User: The target is the bacterial nucleoid-associated protein CO128_01720: MKGGMQGMMQQVQKMQQEMQEVQEQLGRMEVSAEAGGGMIKATANGNKEIVSIEIDSQVIVADDKEILEDLVVAAVNKALQSAAKLAEEEMKKVTKGMIPPGLNIPGL

The starting design is a 65-residue minibinder: MSEEFLEYLLEVIERISRENGVDEEVTEEYREELREVAESDDDDDEVFEKMPAIFKMFLFYIILQ

Predicted structure:
Amino acid sequence: MKGGMQGMMQQVQKMQQEMQEVQEQLGRMEVSAEAGGGMIKATANGNKEIVSIEIDSQVIVADDKEILEDLVVAAVNKALQSAAKLAEEEMKKVTKGMIPPGLNIPGL
Amino acid sequence: MSEEFLEYLLEVIERISRENGVDEEVTEEYREELREVAESDDDDDEVFEKMPAIFKMFLFYIILQ
Repeated sequence: MKGGMQGMMQQVQKMQQEMQEVQEQLGRMEVSAEAGGGMIKATANGNKEIVSIEIDSQVIVADDKEILEDLVVAAVNKALQSAAKLAEEEMKKVTKGMIPPGLNIPGL
Repeated sequence: MSEEFLEYLLEVIERISRENGVDEEVTEEYREELREVAESDDDDDEVFEKMPAIFKMFLFYIILQ
């Protein structure tokens, strides 16, 4: 089909391009969280990936391995939670005003 | 025209869902909503506003899942 159908297909392709660009932007946005009074710092990006973990050498003690592991888990989980919230807030900006009245959209 | 656009969107959603590991139940919910809009009493202008909006929200779901 040509004309109107082609224009609508191009609109859909443009939307896919725009969302891909948003994913790339999210990947460049970072948030960090700490545990153990700042001894462990985890950084996640907007695509909910951990990009770095910083561990203070004071907590690197062989006999206290379990404590280190627990603090890393805590910092990572906090960073991922913050990244999910960052992504949600950014997507709200992108989708603002795009929903016509009377629509039933799954996953609202 | 809206039937042809519907089939196009249904195919694109299916492909993107496979590529992104989307739960089949969620994929079918979005596809069914598109069918409901295409089969509604809404005029053409409303349908062609709503169908792209549903697709954009599907893409939004992909980003946030």

Where do they meet?

Advisor: The site combines a methionine-rich target helix running through M5 to Q23, a helical stretch from A87 to T95, loop residue K48 and a proline-rich tail. The binder's first helix lies against the methionine-rich helix, its second meets the tail, and its third spans the site. All structures and outcomes here are computational predictions, with no laboratory measurement behind them. Each trial changes the binder and is compared with the reference, the best design so far.

User: Should I expect K56V to boost binding?

Advisor: No, a decline is predicted. In the binder's third helix, K56 rests against target M15 and M98. Valine keeps M15 and trades M98 for T95 and I99. Binder F60 gains contacts, while binder Y8, E33 and L59 lose some. These mixed shifts offer no clear cause, and the starting design remains the reference.

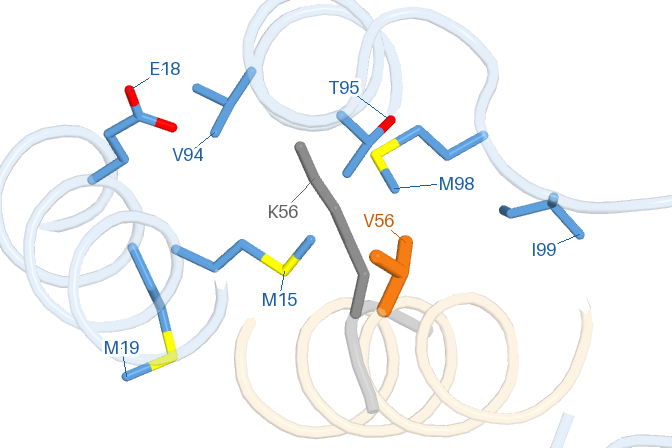
K56V near target M15, T95, M98 and I99, with the old side chain gray, the new one orange and target residues blue. Here and below, any dashes link polar atoms that lie close in one sampled model; only those that persist from model to model count as bonds in the text.

User: Is the variant with M1S, F5Y and K50R a gain or a loss?

Advisor: Seemingly neither; the prediction is a wash. At the binder's tip, serine leaves target G4 and M5 and only grazes M8. In the first helix, tyrosine keeps target M8, loses M5 and V12, and hydrogen-bonds to Q11. In the third, arginine gives up lysine's packing on target P100 and L103. The new bond may offset lost packing, but the effects cannot be separated. None is kept.

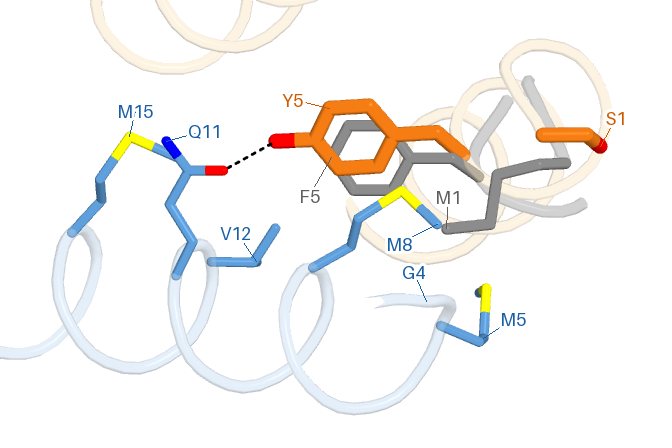
F5Y and M1S beside target G4, M5, M8, Q11 and V12.

User: Comment on whether F60A favours or disfavours binding.

Advisor: It favours predicted binding. This third-helix phenylalanine touches target M91 and T95, whereas alanine touches only M91. Binder K56 now reaches target M19 and V94, hydrogen-bonding to the V94 backbone. Removing the ring may let the helix settle better against the target. F60A enters the reference.

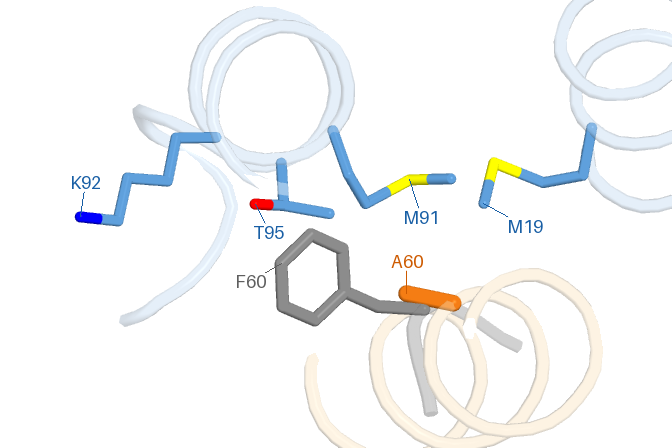
F60A with target M19, M91, K92 and T95.

User: Should I expect a boost from K50P?

Advisor: No, expect a steep decline in predicted binding. K50 packs against target P100 and L103, and with proline there is no reliable model of the complex. Proline lacks a backbone amide hydrogen and may distort the third helix. That seems likelier than lost packing alone, since the arginine variant shed the same contacts without apparent cost. Lysine stays.

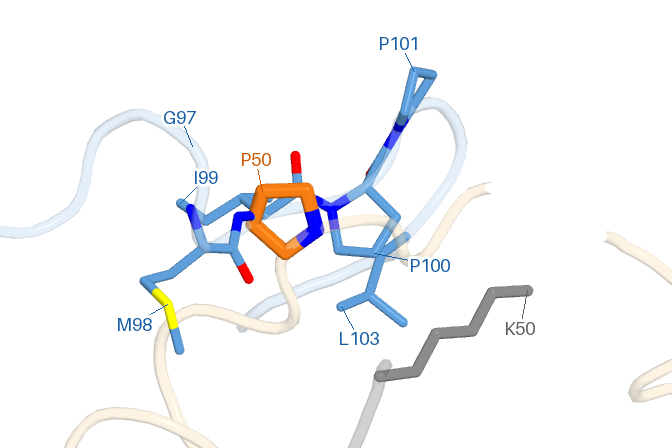
K50P laid onto the earlier design's pose, near target I99, P100, P101 and L103.

User: In your view, is L64Y a gain or a loss?

Advisor: Seemingly a large loss in predicted binding. At the end of the third helix, leucine packs against target A87, E88 and M91, and its backbone hydrogen-bonds to target K48. Tyrosine preserves all but the M91 contact, while binder K56 and M57 lose target M15 and L108, respectively. The ring probably fits this spot poorly and shifts the helix. Leucine stays.

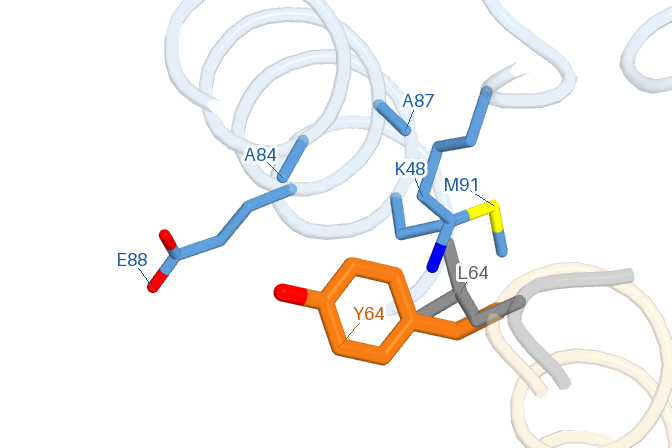
L64Y among target K48, A87, E88 and M91.

User: Does I16T favour or disfavour binding?

Advisor: It does neither in the predictions. Both side chains merely brush target Q16 from the first helix, so a smaller, more polar residue has little to disturb. The reference stands.

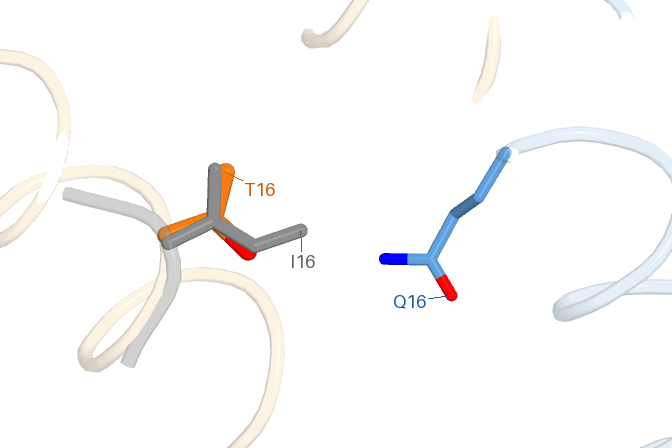
I16T opposite target Q16.

User: Should I expect P52F to boost binding?

Advisor: Yes, a boost is likely. This third-helix proline only skims target Q11 and M15. Phenylalanine packs against both, plus M8 and V12, and binder E33 gains a hydrogen bond to the target's N104 backbone. The ring plausibly covers a largely hydrophobic patch that proline left underused, and replacing proline may also steady the helix. P52F joins F60A in the reference.

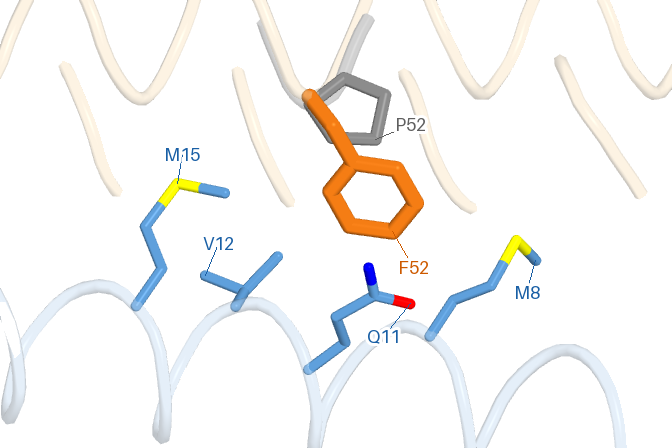
P52F with target M8, Q11, V12 and M15.

User: Is I63T a gain or a loss?

Advisor: Seemingly neither; predicted binding holds level. Late in the third helix, threonine meets target M19, Q23 and M91, just as isoleucine does. Binder K56 loses target M15, and binder Q65 loses its bond to target K48, without evident cost. The change is not kept.

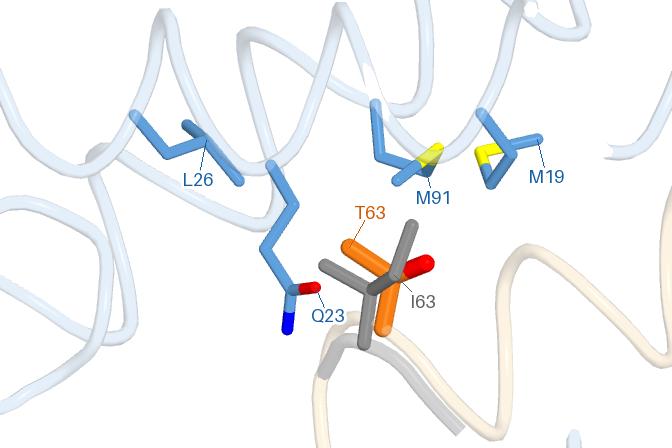
I63T near target M19, Q23, L26 and M91.

User: Comment on whether I63V favours or disfavours binding.

Advisor: It is predicted to do neither. Valine keeps the same target partners, though binder K56 loses target M19. Isoleucine, threonine and valine all branch near the backbone, so that shared shape may be enough here. Isoleucine stays.

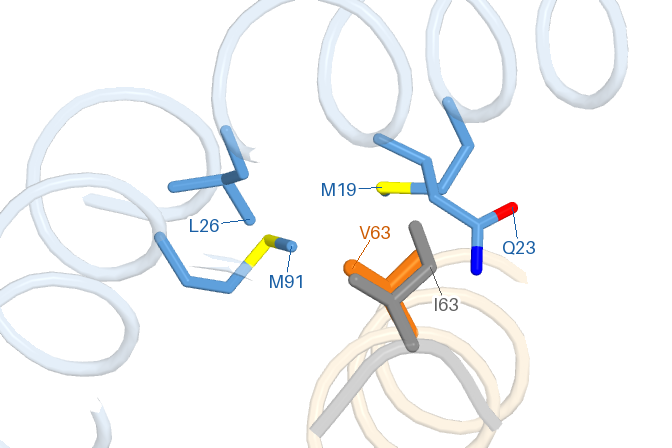
I63V near target M19, Q23, L26 and M91.

User: Should I expect Q65N to strengthen binding?

Advisor: No, expect no change in predicted strength. The binder's last residue makes a backbone hydrogen bond to target K48, while asparagine hardly reaches it. That bond appears dispensable, as it did with I63T. The reference stands.

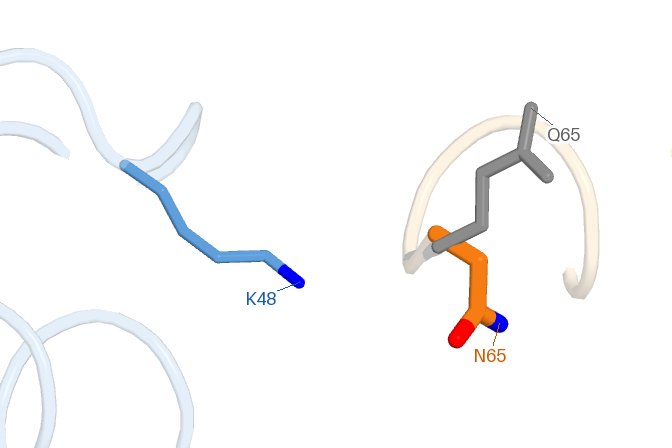
Q65N beside target K48.

User: Would you call F55M a gain or a loss?

Advisor: Seemingly a wash in the predictions. From the third helix, phenylalanine contacts target V12, M15 and Q16, whereas methionine only grazes M15. Binder F48 gains target Q11, and binder F52 trades target M8 for M98, so neighbouring rings may compensate. Phenylalanine stays.

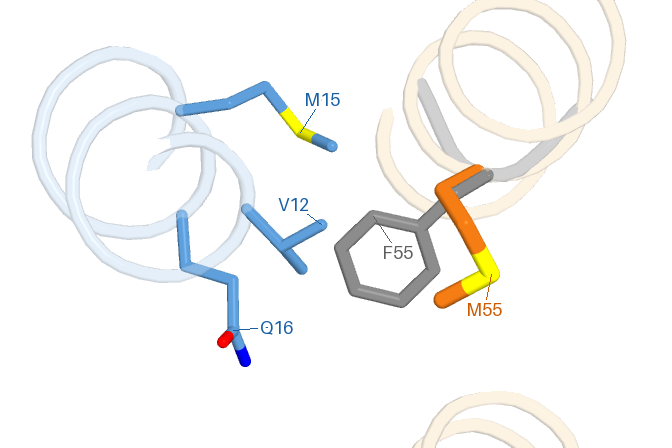
F55M facing target V12, M15 and Q16.

User: Does V37L favour or disfavour binding?

Advisor: Neither, as modelled. In the second helix, the longer leucine turns a glancing touch on target L103 into real packing, but binder E33 loses its hydrogen bond to the target's N104 backbone. The two may cancel, and valine stays.

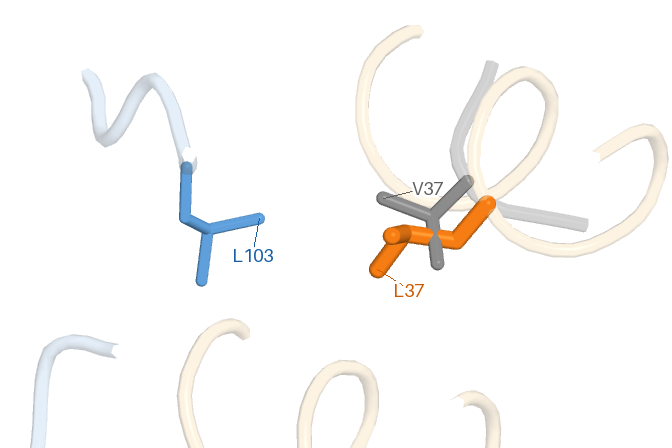
V37L beside target L103.

User: Should I expect a boost from F48I?

Advisor: No, the prediction shows no real change. Both residues pack on target M8 from the third helix, which suggests this contact needs no aromatic ring. Binder A53 and K56 lose target M98 and M15, respectively, with little effect. The reference stands.

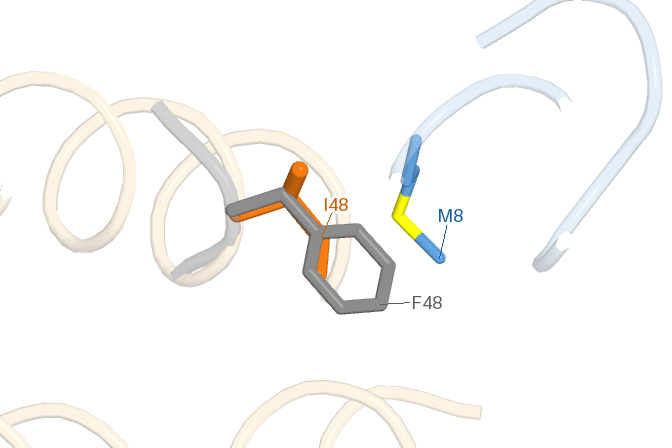
F48I against target M8.

User: Are V12L, E29A and K56V together a gain or a loss?

Advisor: Seemingly a gain in predicted binding. In the binder's first helix, leucine packs on target Q16, which valine hardly reaches. In the second, alanine keeps glutamate's contact with target P106 while shedding a charge. In the third, valine keeps target M15 and M98 but gives up M19, T95 and V94, including the hydrogen bond.

No single change can take the credit. K56V alone was unfavourable in the starting design, so either its companions outweigh it or it suits a binder that carries A60 and F52. All three enter the reference.

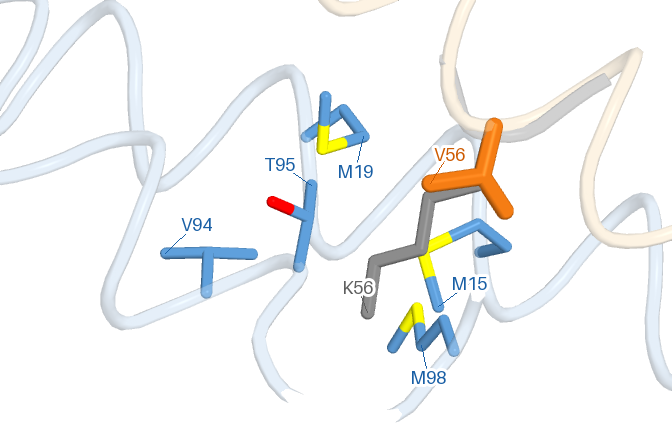
K56V with target M15, M19, V94, T95 and M98.

User: Comment on whether F48Y, F52Y and A53L together favour or disfavour binding.

Advisor: They disfavour predicted binding. All sit in the third helix. Y48 keeps target M8 but loses Q11, while Y52 still meets target Q11, V12 and M15. L53 packs on target I99 and P100, which alanine only brushes, and binder K50 loses target L103. The hydroxyls may suit this greasy surface poorly, or leucine may crowd the tail, but the trial cannot tell which. None is kept.

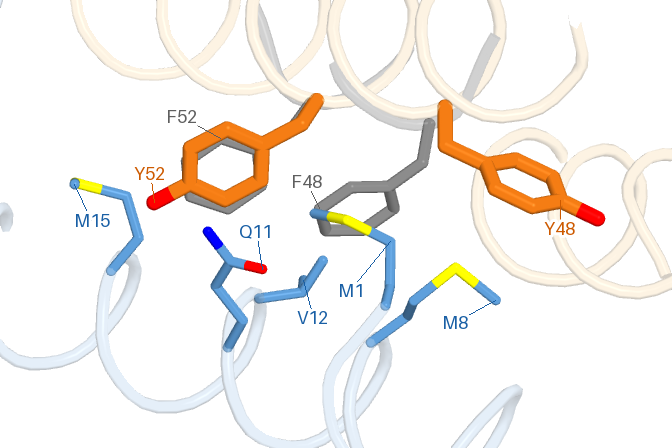
F52Y and F48Y near target M8, Q11, V12 and M15.

User: Should I expect A60V to boost binding?

Advisor: No, expect about the same predicted binding. Valine touches target M91 as alanine does, and binder A53 gains packing on target P100. Taken with F60A, this suggests room for a small side chain but a poorer fit for a ring. Alanine stays.

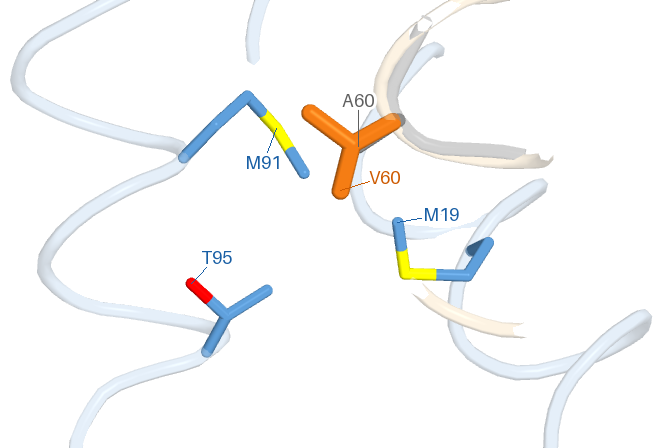
A60V near target M19, M91 and T95.

User: Is L64E a gain or a loss, in your view?

Advisor: Seemingly a loss in the predictions. Glutamate keeps the backbone bond to target K48 and the contact with M91, but loses A87 and E88. Its charge may be repelled by target E88. Since tyrosine also fared badly, both shape and hydrophobicity probably matter here. Leucine stays.

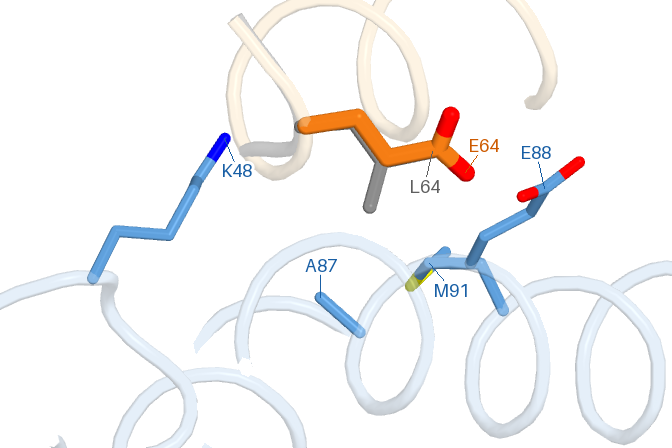
L64E among target K48, A87, E88 and M91.

User: Do F5L, L12F and K50Y together favour or disfavour binding?

Advisor: They are predicted to disfavour it. In the binder's first helix, L5 keeps target M5 but loses M8 and V12, while F12 meets target Q16 as leucine does. In the third, Y50 keeps target P100 but loses L103. Binder Y30 also loses its packing and hydrogen bond at target P106, although binder E33 gains target L103 and I105. A loosened hold on the helix or the tail could be responsible, and no change can be singled out. None is kept.

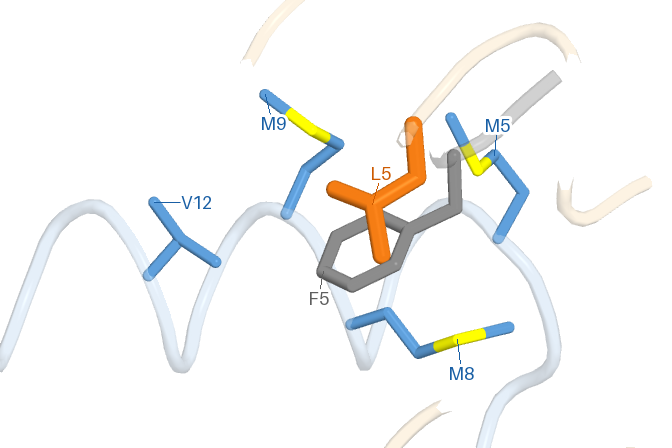
F5L beside target M5, M8, M9 and V12.

User: Which design is best overall, and what does this target want?

Advisor: The best carries V12L, E29A, P52F, K56V and F60A. Its interface is modelled with confidence, and it is predicted to bind far better than the start: MSEEFLEYLLELIERISRENGVDEEVTEAYREELREVAESDDDDDEVFEKMFAIFVMFLAYIILQ

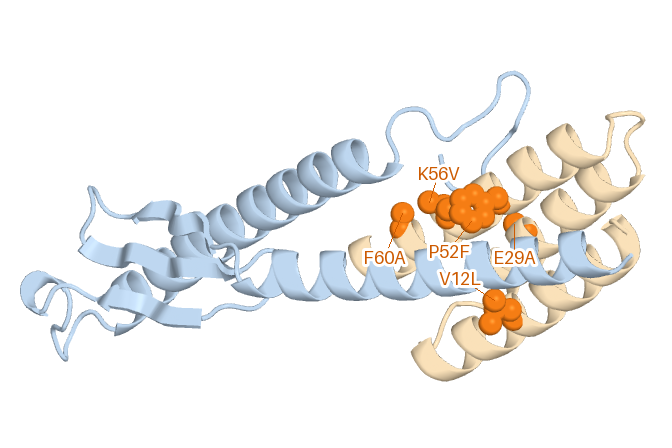
The final complex, with the target pale blue, the binder pale orange and side chains that differ from the start as orange spheres.

The predictions favour a mostly hydrophobic interface carried by the binder's third helix. The clearest preferences are phenylalanine at 52 against target Q11, V12 and M15, a small residue at 60 against target M91, and leucine at 64 against target A87, E88 and M91. Binder L12, A29 and V56 are supported only as a set.

In the final model, binder F5 and Y8 cover the start of the methionine-rich helix, and binder Y30, E33, K50 and M57 hold the tail, Y30 and E33 through hydrogen bonds to its backbone. Binder positions 16, 37, 48, 55, 63 and 65 tolerate the substitutions tried without a predicted gain.

The predictions argue against proline at binder position 50, a bulky ring at 60, and tyrosine or glutamate at 64. They reward fit more than extra contact, since trimming a side chain helps at one position and enlarging it helps at another.